# Reading an Interface Change by Change: A Minibinder on a LAGLIDADG Protein

A tryptophan on the face of a helix is a striking feature for a binder to meet: large, flat, aromatic and mostly nonpolar. One such residue sits in the site studied here, on a homing endonuclease LAGLIDADG domain-containing protein from Actinomycetota. Proteins of this family typically cut DNA at long, specific sequences. The binder is a small protein of three helices.

Target sequence: MARRAGRLHVAGAMLYWAEGDKGSRNSARLTNSDPDLLVMFVRFLRTYFELPNEKLRVTCNLFADHLDRQVEIEQFWLDLLELPRTCLCKSSVNVYSKYSQKKRRNKLPYGTTRVGVNSTQVVQSIYGSIQEYGGFERPDWLD

Starting binder sequence: MSLREQLARMFREVAAILLRIKSSKEISRRLDRLLRSFHNPKVRKVLRRIIKAIRQVLREEEEQ

Folding the sequences together gives this model.
């Protein structure tokens, strides 16, 4: 990012470094359960890449004990991210999940959600920012 | 904890600090505290580079 190095840009690059999908050269995607992180990632994308809503895709990942709340959970994420339901992809439901301790249920009340954009330009810009801030050489991704 | 896991945790903490704290002074102080919480030299080296970059960004924001 040659023009803007504000704190949101650093935060977005760091988050993508930590938790983003780094296996695709054509899609920038972040999956997380933390609402604040997903809000920040969408704001990062909007701020630095001028993306219209129809470029963004949301996929909710639910467990079996979320099924009776599926529409509620989907709408929670869409409202939070200020995105229309047309951005929502078919939700992934793990119907094979075994009964877990009550602690697991309480940790992920809204499951996880993936937010992404299919754009080579966005991916290349994020990778360049990661290299600039961390001093890493391409193709020397950590590992 | 593996090197990769330590770096991921460090990056996540940096992002959280930048998102949730408005004051540049407090951000800088929290980043110094974060640095002291890691003992692996490779993690510390990367974090020092990131802190330097963040401080420059914060100075530029204050000048605007």
């Amino acid at each position: 990012m040659a023009r803007r190095a504000g704190r949101l840009h650093v935060a977005g690059a760091m988050l993508y470094w930590a938790e983003g999908d780094k296996g695709s050269r054509n899609s920038a995607r972040l999956t997380n359960s933390d609402p604040d992180l997903l809000v920040m990632f969408v704001r990062f994308l909007r701020t630095y890449f001028e993306l219209p809503n129809e470029k963004l895709r949301v996929t909710c990942n639910l467990f079996a004990d979320h099924l009776d709340r599926q529409v509620e959970i989907e709408q929670f994420w869409l409202d939070l991210l200020e995105l229309p339901r047309t951005c929502l992809c078919k939700s992934s439901v793990n119907v094979y999940s075994k009964y877990s301790q009550k602690k697991r249920r309480n940790k992920l009340p809204y499951g996880t959600t993936r937010v992404g954009v299919n754009s080579t330009q966005v991916v290349q810009s994020i990778y360049g920012s990661i290299q600039e801030y961390g001093g890493f050489e391409r193709p020397d991704w950590l590992d | 904890m593996s090197l990769r896991e330590q770096l991921a945790r460090m990056f996540r903490e940096v992002a959280a600090i930048l998102l949730r704290i408005k004051s540049s002074k407090e951000i800088s102080r929290r980043l110094d505290r974060l640095l002291r919480s890691f003992h692996n030299p490779k993690v510390r080296k990367v974090l020092r580079r990131i802190i330097k970059a963040i401080r420059q960004v914060l100075r530029e924001e204050e000048e605007q």

The tryptophan is Trp17 of the target. Along the same helix lie nonpolar Val10, Ala11, Met14 and Ala18, with the charged residues Arg7 and Glu19 towards either end. A second target helix adds Val39, Met40 and Arg43, and a third stretch runs through Glu132, Tyr133 and Gly134 to Gly135.

In the starting model, binder helix 1 supplied Phe11 against Trp17, Ala15 and Leu18 against Ala11, and Leu19 against Met40. Arg12 formed a salt bridge with the target's Glu19. From helix 3, Ile50 met Met14, Ile54 met Val10, and Glu61 paired with Arg7.

All structures and binding effects described here were computed; none was measured. Each round altered the baseline, meaning the best design so far, and a change was kept only if it was predicted to improve on it.

## Round 1: A53G

A53G replaced a small helix 3 residue with glycine. It was predicted to weaken binding, so the starting design remained the baseline. Ala53 had made only slight contact with the target's Tyr133, and Gly53 made none that lasted. Nearby, the binder's Arg49 gained contact with Gly135, which evidently did not compensate. Glycine has no side chain to offer Tyr133 and also tends to loosen a helix, and either could have contributed.

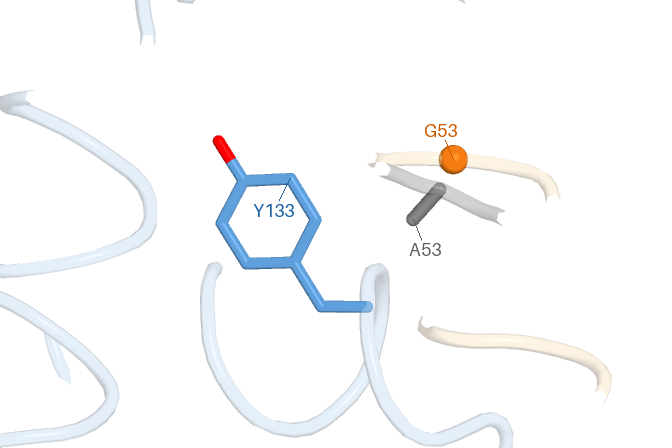
A53G beside the target's Tyr133, with the old side chain in gray, the new one in orange and the target residue in blue. Dashes in these pictures mark polar contacts in a single prediction; the description keeps to bonds found in a majority of the models.

## Round 2: R49M

R49M exchanged a charged helix 3 side chain for a nonpolar one of similar length. Binding was predicted to be much weaker, and the baseline stood. Arg49 had only grazed Tyr133, Gly134 and Gly135 of the target, yet with Met49 the model no longer placed the binder with confidence. Those light contacts do not account for so large an effect. Loss of the positive charge is one possible reason, since the target's acidic Glu132 is close by.

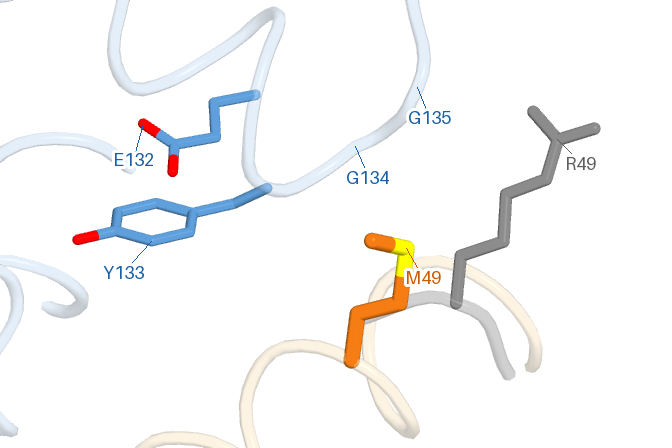
R49M near the target's Glu132, Tyr133, Gly134 and Gly135.

## Round 3: L18N, L19M and A53I

This round combined L18N and L19M on helix 1 with A53I on helix 3. Together they were predicted to weaken binding, and the baseline was unchanged. Leu18 had rested against the target's Val10 and Ala11; Asn18 instead hydrogen-bonded with Arg7, through both its backbone and its side chain. Met19 kept contact with Met40 and reached Arg7, Leu8 and Ala11, while Ile53 touched Tyr133 more firmly than alanine had. New contacts therefore did not bring stronger predicted binding. Placing a polar side chain where leucine had met nonpolar residues may have been costly, but the three effects cannot be separated.

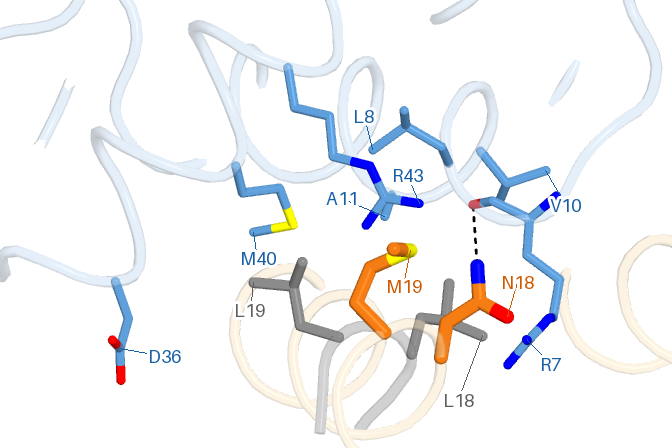
L18N and L19M among target residues including Arg7, Val10, Ala11 and Met40.

## Round 4: A53N

A53N put a small polar side chain at the position that had held alanine. It was predicted to strengthen binding greatly, and Asn53 entered the baseline. Where Ala53 had barely reached Tyr133, the asparagine side chain hydrogen-bonded to that residue's backbone and lay against it. Arg49 also touched Gly135, and Glu61 touched Gly6. The likely reason is polarity: asparagine can satisfy a backbone group that alanine, glycine and isoleucine side chains cannot.

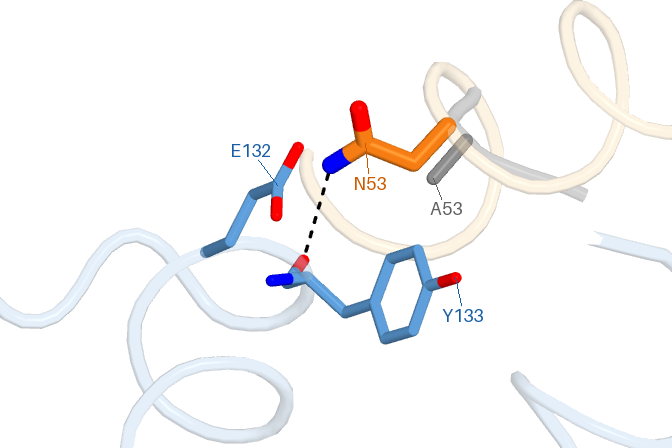
A53N beside the target's Glu132 and Tyr133.

## Round 5: F11M

F11M replaced an aromatic side chain on helix 1 with a flexible nonpolar one. Predicted binding was about the same, so Phe11 stayed in the baseline. Both residues touched Met14, Trp17 and Phe136 of the target, and no other contact changed. The shared nonpolar character of the two side chains probably explains the near-equal result.

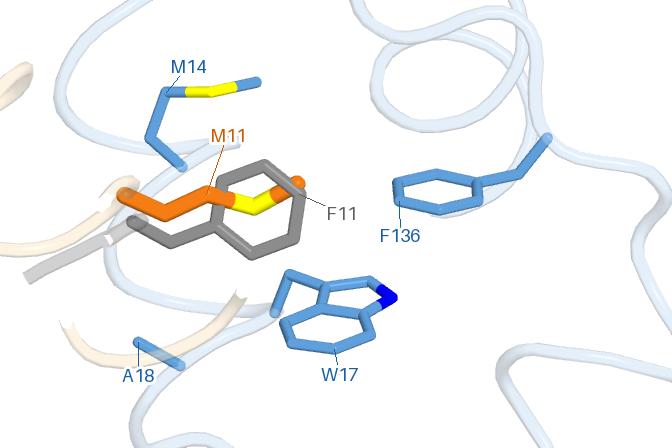
F11M against the target's Met14, Trp17, Ala18 and Phe136.

## Round 6: S24E, E60D and E61L

Here S24E, near the start of helix 2, was joined by E60D and E61L towards the end of helix 3. The combination was predicted to weaken binding severely, and the baseline held. Ser24 and Glu60 had made only marginal contact, with Arg7 and Arg4 of the target respectively, and their replacements made no lasting contact. Glu61 had done more, with a salt bridge to Arg7 and a hydrogen bond from its side chain to that residue's backbone. Leu61 had neither. An uncharged side chain cannot pair with arginine, which may explain part of the loss, though this round does not isolate it.

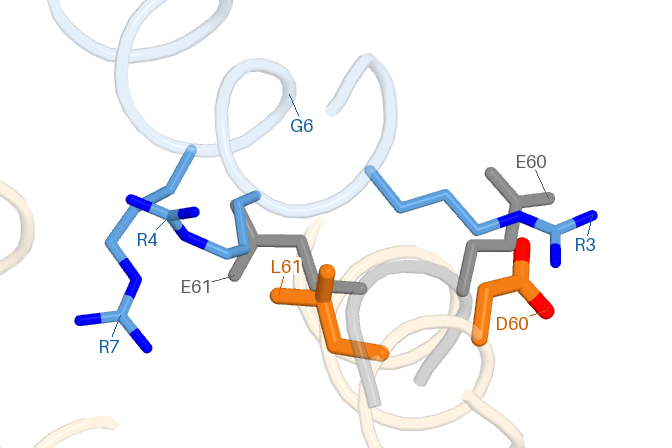
E60D and E61L near the target's Arg3, Arg4, Gly6 and Arg7.

## Round 7: F11L, L19F and I54D

Three changes came together: F11L and L19F on helix 1, and I54D on helix 3. The set was predicted to strengthen binding, and all three joined Asn53 in the baseline. Leu11 kept contact with Met14 and Trp17 of the target, and met Ala18 where phenylalanine had met Phe136. Phe19 reached Leu8, Val39, Met40 and Arg43, a broader surface than Leu19 had covered. Asp54 gave up Ile54's contact with Val10 but formed a salt bridge with Arg7.

There were losses as well, including the backbone hydrogen bonds from Ile21 and Lys22 to Arg7. A larger aromatic side chain at position 19 and a new opposite charge beside Arg7 are both plausible sources of the gain, but the round cannot divide the credit.

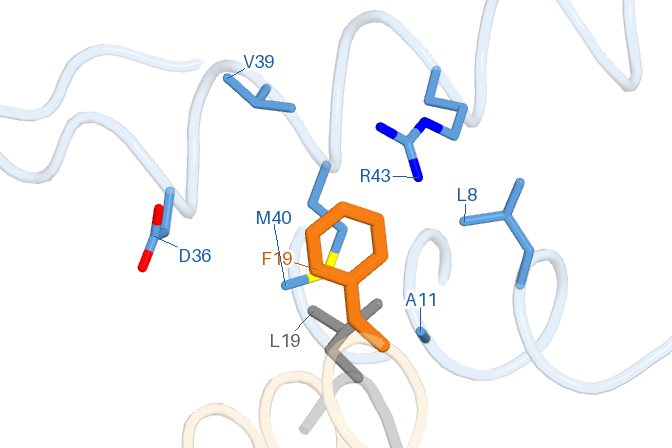
L19F among the target's Leu8, Ala11, Asp36, Val39, Met40 and Arg43.

## Round 8: L11H

L11H introduced a polar ring in place of the newly adopted leucine. A large loss of binding was predicted, and Leu11 was retained. His11 still touched the target's Met14 and Trp17, but exchanged Ala18 for Phe136. Other contacts faded too: Ala8 with Ala18, Arg12 with Glu19, and Phe19 with Val39. Histidine's greater polarity probably suits this nonpolar patch less well than leucine does.

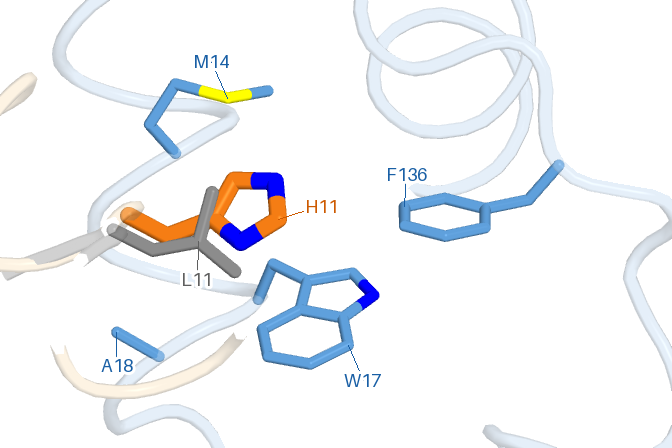
L11H against the target's Met14, Trp17, Ala18 and Phe136.

## Round 9: A15L, F19M and E61A

A15L and F19M altered helix 1, while E61A altered helix 3. Much weaker binding was predicted for the trio, leaving the baseline as it was. Ala15 had fitted against Ala11, Leu15 and Met40 of the target, and Phe19 against Leu8, Val39, Met40 and Arg43. In the current baseline Glu61 had no lasting target contact. The variant's placement was too uncertain to compare new contacts. Leucine's extra bulk at position 15 may have crowded the helices, but the cause cannot be assigned to one change.

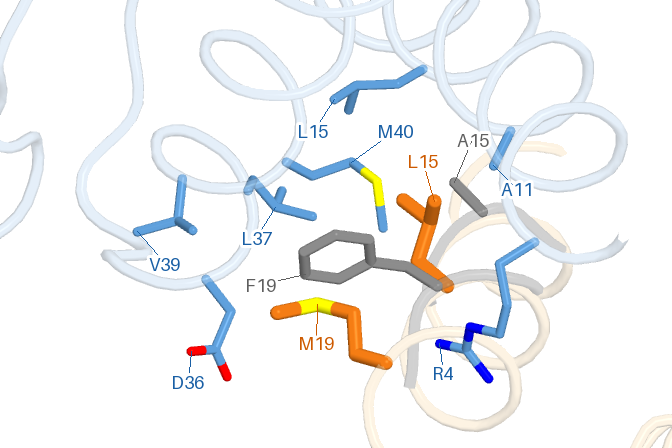
A15L and F19M near target residues including Ala11, Leu15, Val39 and Met40.

## Round 10: E60L

E60L replaced an acidic residue near the end of helix 3 with a nonpolar one. Its predicted binding was practically level with the baseline, which was kept. Neither Glu60 nor Leu60 held any lasting contact with the target, and the only noted difference was a lost contact between Phe19 and Val39. A position so little involved in the interface would be expected to tolerate this change.

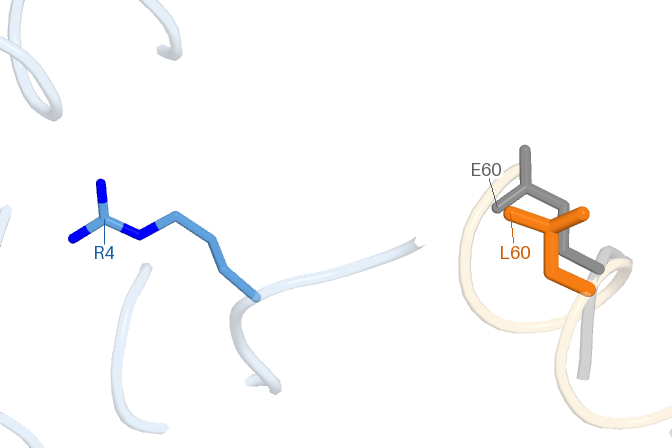
E60L with the target's Arg4, the nearest residue drawn.

## Round 11: A15E, R49I and E60A

A15E, R49I and E60A were tested together. Binding was predicted to become far weaker, so none was carried forward. Glu15 kept contact with the target's Met40 and formed a salt bridge with Arg43, yet contacts with Ala11 and Leu15 disappeared. Arg49 had hydrogen-bonded through its side chain to the backbones of Glu132 and Tyr133; Ile49 touched Met14, Tyr133 and Gly134 instead. Position 60 remained out of contact.

The binder also shifted on the target, and Leu11 moved off Trp17. Isoleucine's side chain cannot form hydrogen bonds, a likely part of the loss, although Glu15 may share the blame.

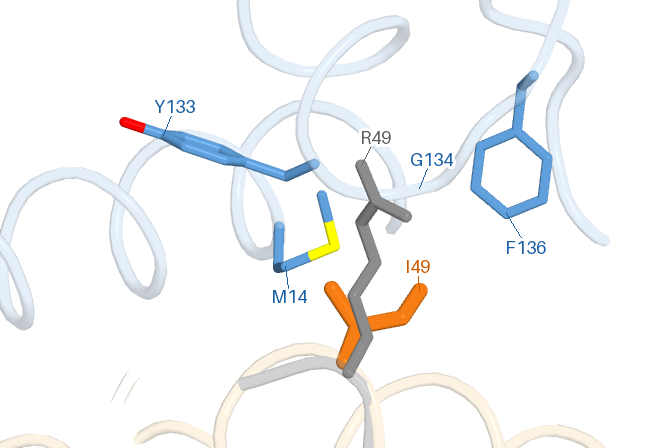
R49I near the target's Met14, Tyr133, Gly134 and Phe136.

## Round 12: N53H

N53H swapped one polar side chain for a larger one. Predicted binding hardly moved, and Asn53 remained in the baseline. By this stage Asn53 was only skimming Tyr133, whereas His53 made steadier contact with it, as did the neighboring Arg49. Both side chains are polar and able to hydrogen-bond, which may be why the position accepted either.

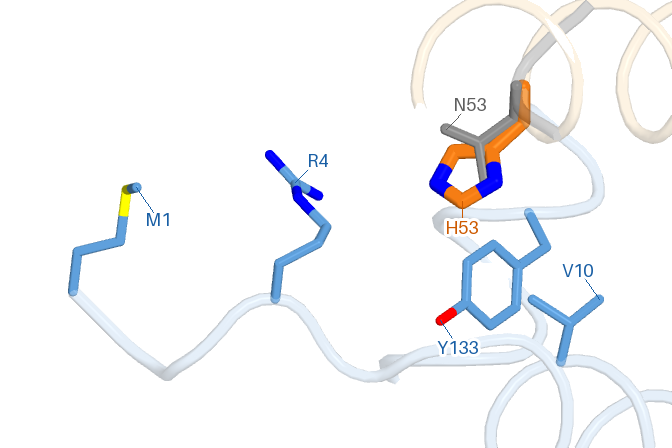
N53H near the target's Met1, Arg4, Val10 and Tyr133.

## Round 13: L11F

L11F returned phenylalanine to position 11, now alongside Phe19, Asn53 and Asp54. The prediction was a large loss of binding, and Leu11 stayed. Phe11 again touched the target's Met14, Trp17 and Phe136, but not Ala18. Val46 moved from Trp17 to Gly134, and Arg49 lost its hydrogen bond to the backbone of Tyr133. Phenylalanine is larger than leucine and may have disturbed the neighboring contacts. The same residue had served in the earlier baseline, so its value appears to depend on its surroundings.

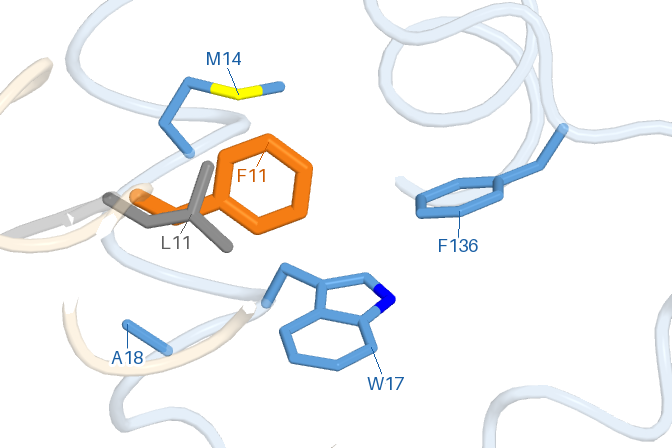
L11F against the target's Met14, Trp17, Ala18 and Phe136.

## Round 14: E61L

E61L was now tested alone. It was predicted to weaken binding strongly, and Glu61 was kept. Neither side chain had a lasting contact with the target, and no contact changed elsewhere. The modelled contacts therefore do not explain the result. Loss of negative charge is the obvious chemical difference, but how it would act here is unclear.

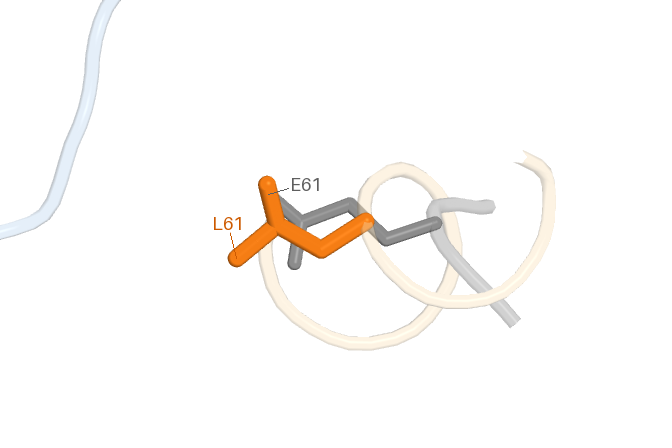
E61L, with no target residue close enough to be drawn.

## Round 15: L7A, L11R and L18E

Three helix 1 leucines were replaced at once, by L7A, L11R and L18E. Much weaker binding was predicted, and the baseline kept all three. Leu7 had touched the target's Trp17; Leu11 had covered Met14, Trp17 and Ala18; Leu18 had met Arg7, Val10 and Ala11. The altered binder could not be placed with confidence. Putting charges against a largely nonpolar surface is a probable reason, though no single change can be held responsible.

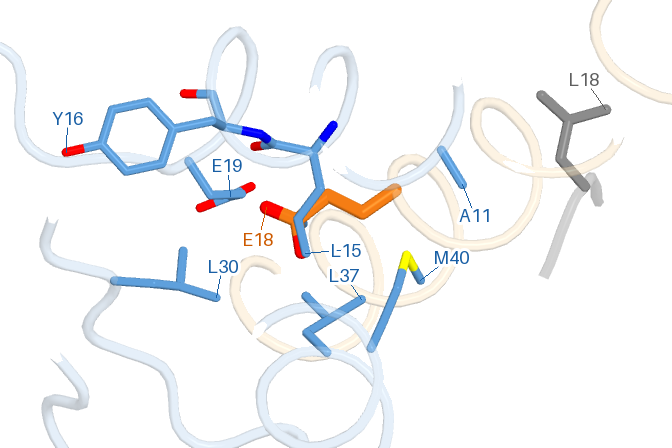
L18E near target residues including Ala11, Leu15 and Met40.

## Round 16: A16Y, L18D and E61Y

A16Y and L18D changed helix 1, with E61Y on helix 3. Together they were predicted to reduce binding greatly, and the baseline did not change. Asp18 formed salt bridges with both Arg7 and Arg43 of the target, and Tyr16 touched Asp36. Even so, the binder shifted: Leu11 left Trp17 and Ala18, while Leu3 and Arg4 moved onto Trp17. Tyr61 made no lasting contact. The new charge pairs may not have repaid the loss of leucine's nonpolar contacts, but the changes remain entangled.

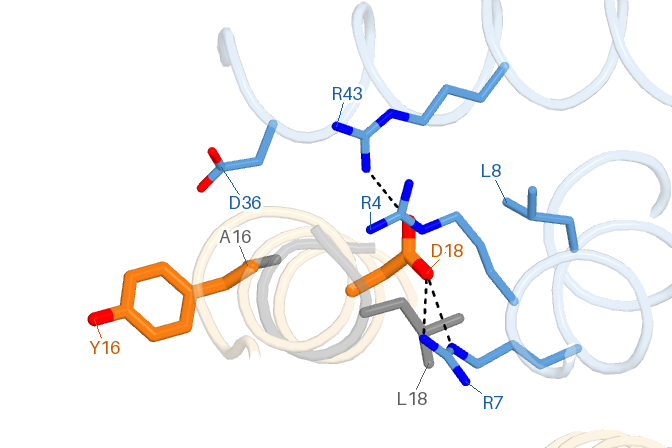
A16Y and L18D among the target's Arg4, Arg7, Leu8, Asp36 and Arg43.

## Round 17: R12G, A16V and R49Y

The changes here were R12G and A16V on helix 1 and R49Y on helix 3. The outcome was a large predicted loss of binding, and the baseline was retained. Arg12 had paired with the target's Glu19, while Gly12 only brushed Asp36 and Leu37. Val16 made similarly slight contact with Asp36. Tyr49 touched Val10 and Tyr133 but lacked Arg49's hydrogen bonds to the backbones of Glu132 and Tyr133. The binder settled in a different pose. Losing two positive charges probably contributed, in proportions that cannot be known.

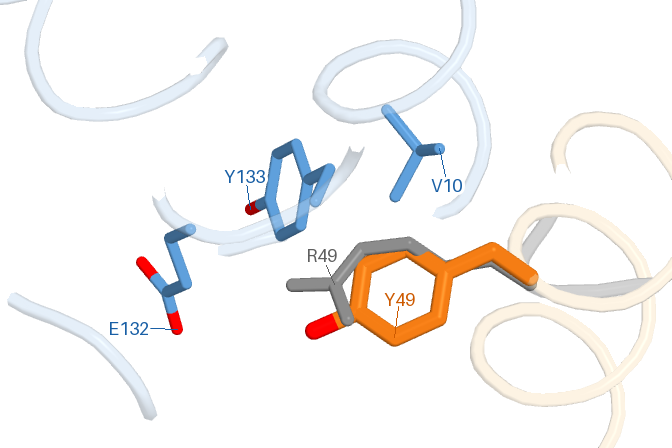
R49Y near the target's Val10, Glu132 and Tyr133.

## The Resulting Design

The best design overall was the baseline set in Round 7, carrying F11L, L19F, A53N and I54D. It was predicted to bind far more strongly than the starting design, with a confidently modelled interface.

Final binder sequence: MSLREQLARMLREVAAILFRIKSSKEISRRLDRLLRSFHNPKVRKVLRRIIKNDRQVLREEEEQ

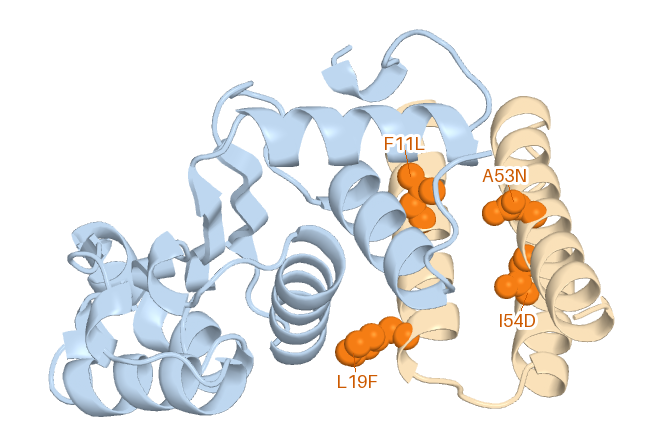
The whole final complex, with the target in pale blue, the binder in pale orange and the side chains that differ from the start as orange spheres.

## What This Target Wants from a Binder

The predictions favor a nonpolar helix 1 against the target's Trp17 helix. Leucine suits position 11, where it covers Met14, Trp17 and Ala18; histidine and phenylalanine were each predicted to be far worse in the final setting. Leucine also looks best kept at 18, and probably at 7, though replacements there were tried only in combination. Alanine at 15 fits a close approach, and both larger replacements came in losing combinations. Phenylalanine at 19 covers Val39 and Met40 well, but its own contribution was never isolated.

Around this nonpolar center, the predictions favor well-placed polar and charged groups. Arginine at 49 is the clearest case: methionine alone was predicted to be highly damaging, and isoleucine and tyrosine appeared in sets that fared as badly. At 53, a polar side chain near Tyr133 is preferred, with asparagine and histidine about equal and glycine worse. Arginine at 12 matches Glu19, and aspartate at 54 matches Arg7, though neither was tested alone. Glutamate at 61 is worth keeping even though the contacts do not show why, while position 60 tolerated leucine.

The main things to avoid are charges in place of the helix 1 leucines, bulk at position 15 and loss of the arginine at 49. A new salt bridge or extra contact is not enough by itself: several variants gained one and were still predicted to bind less well.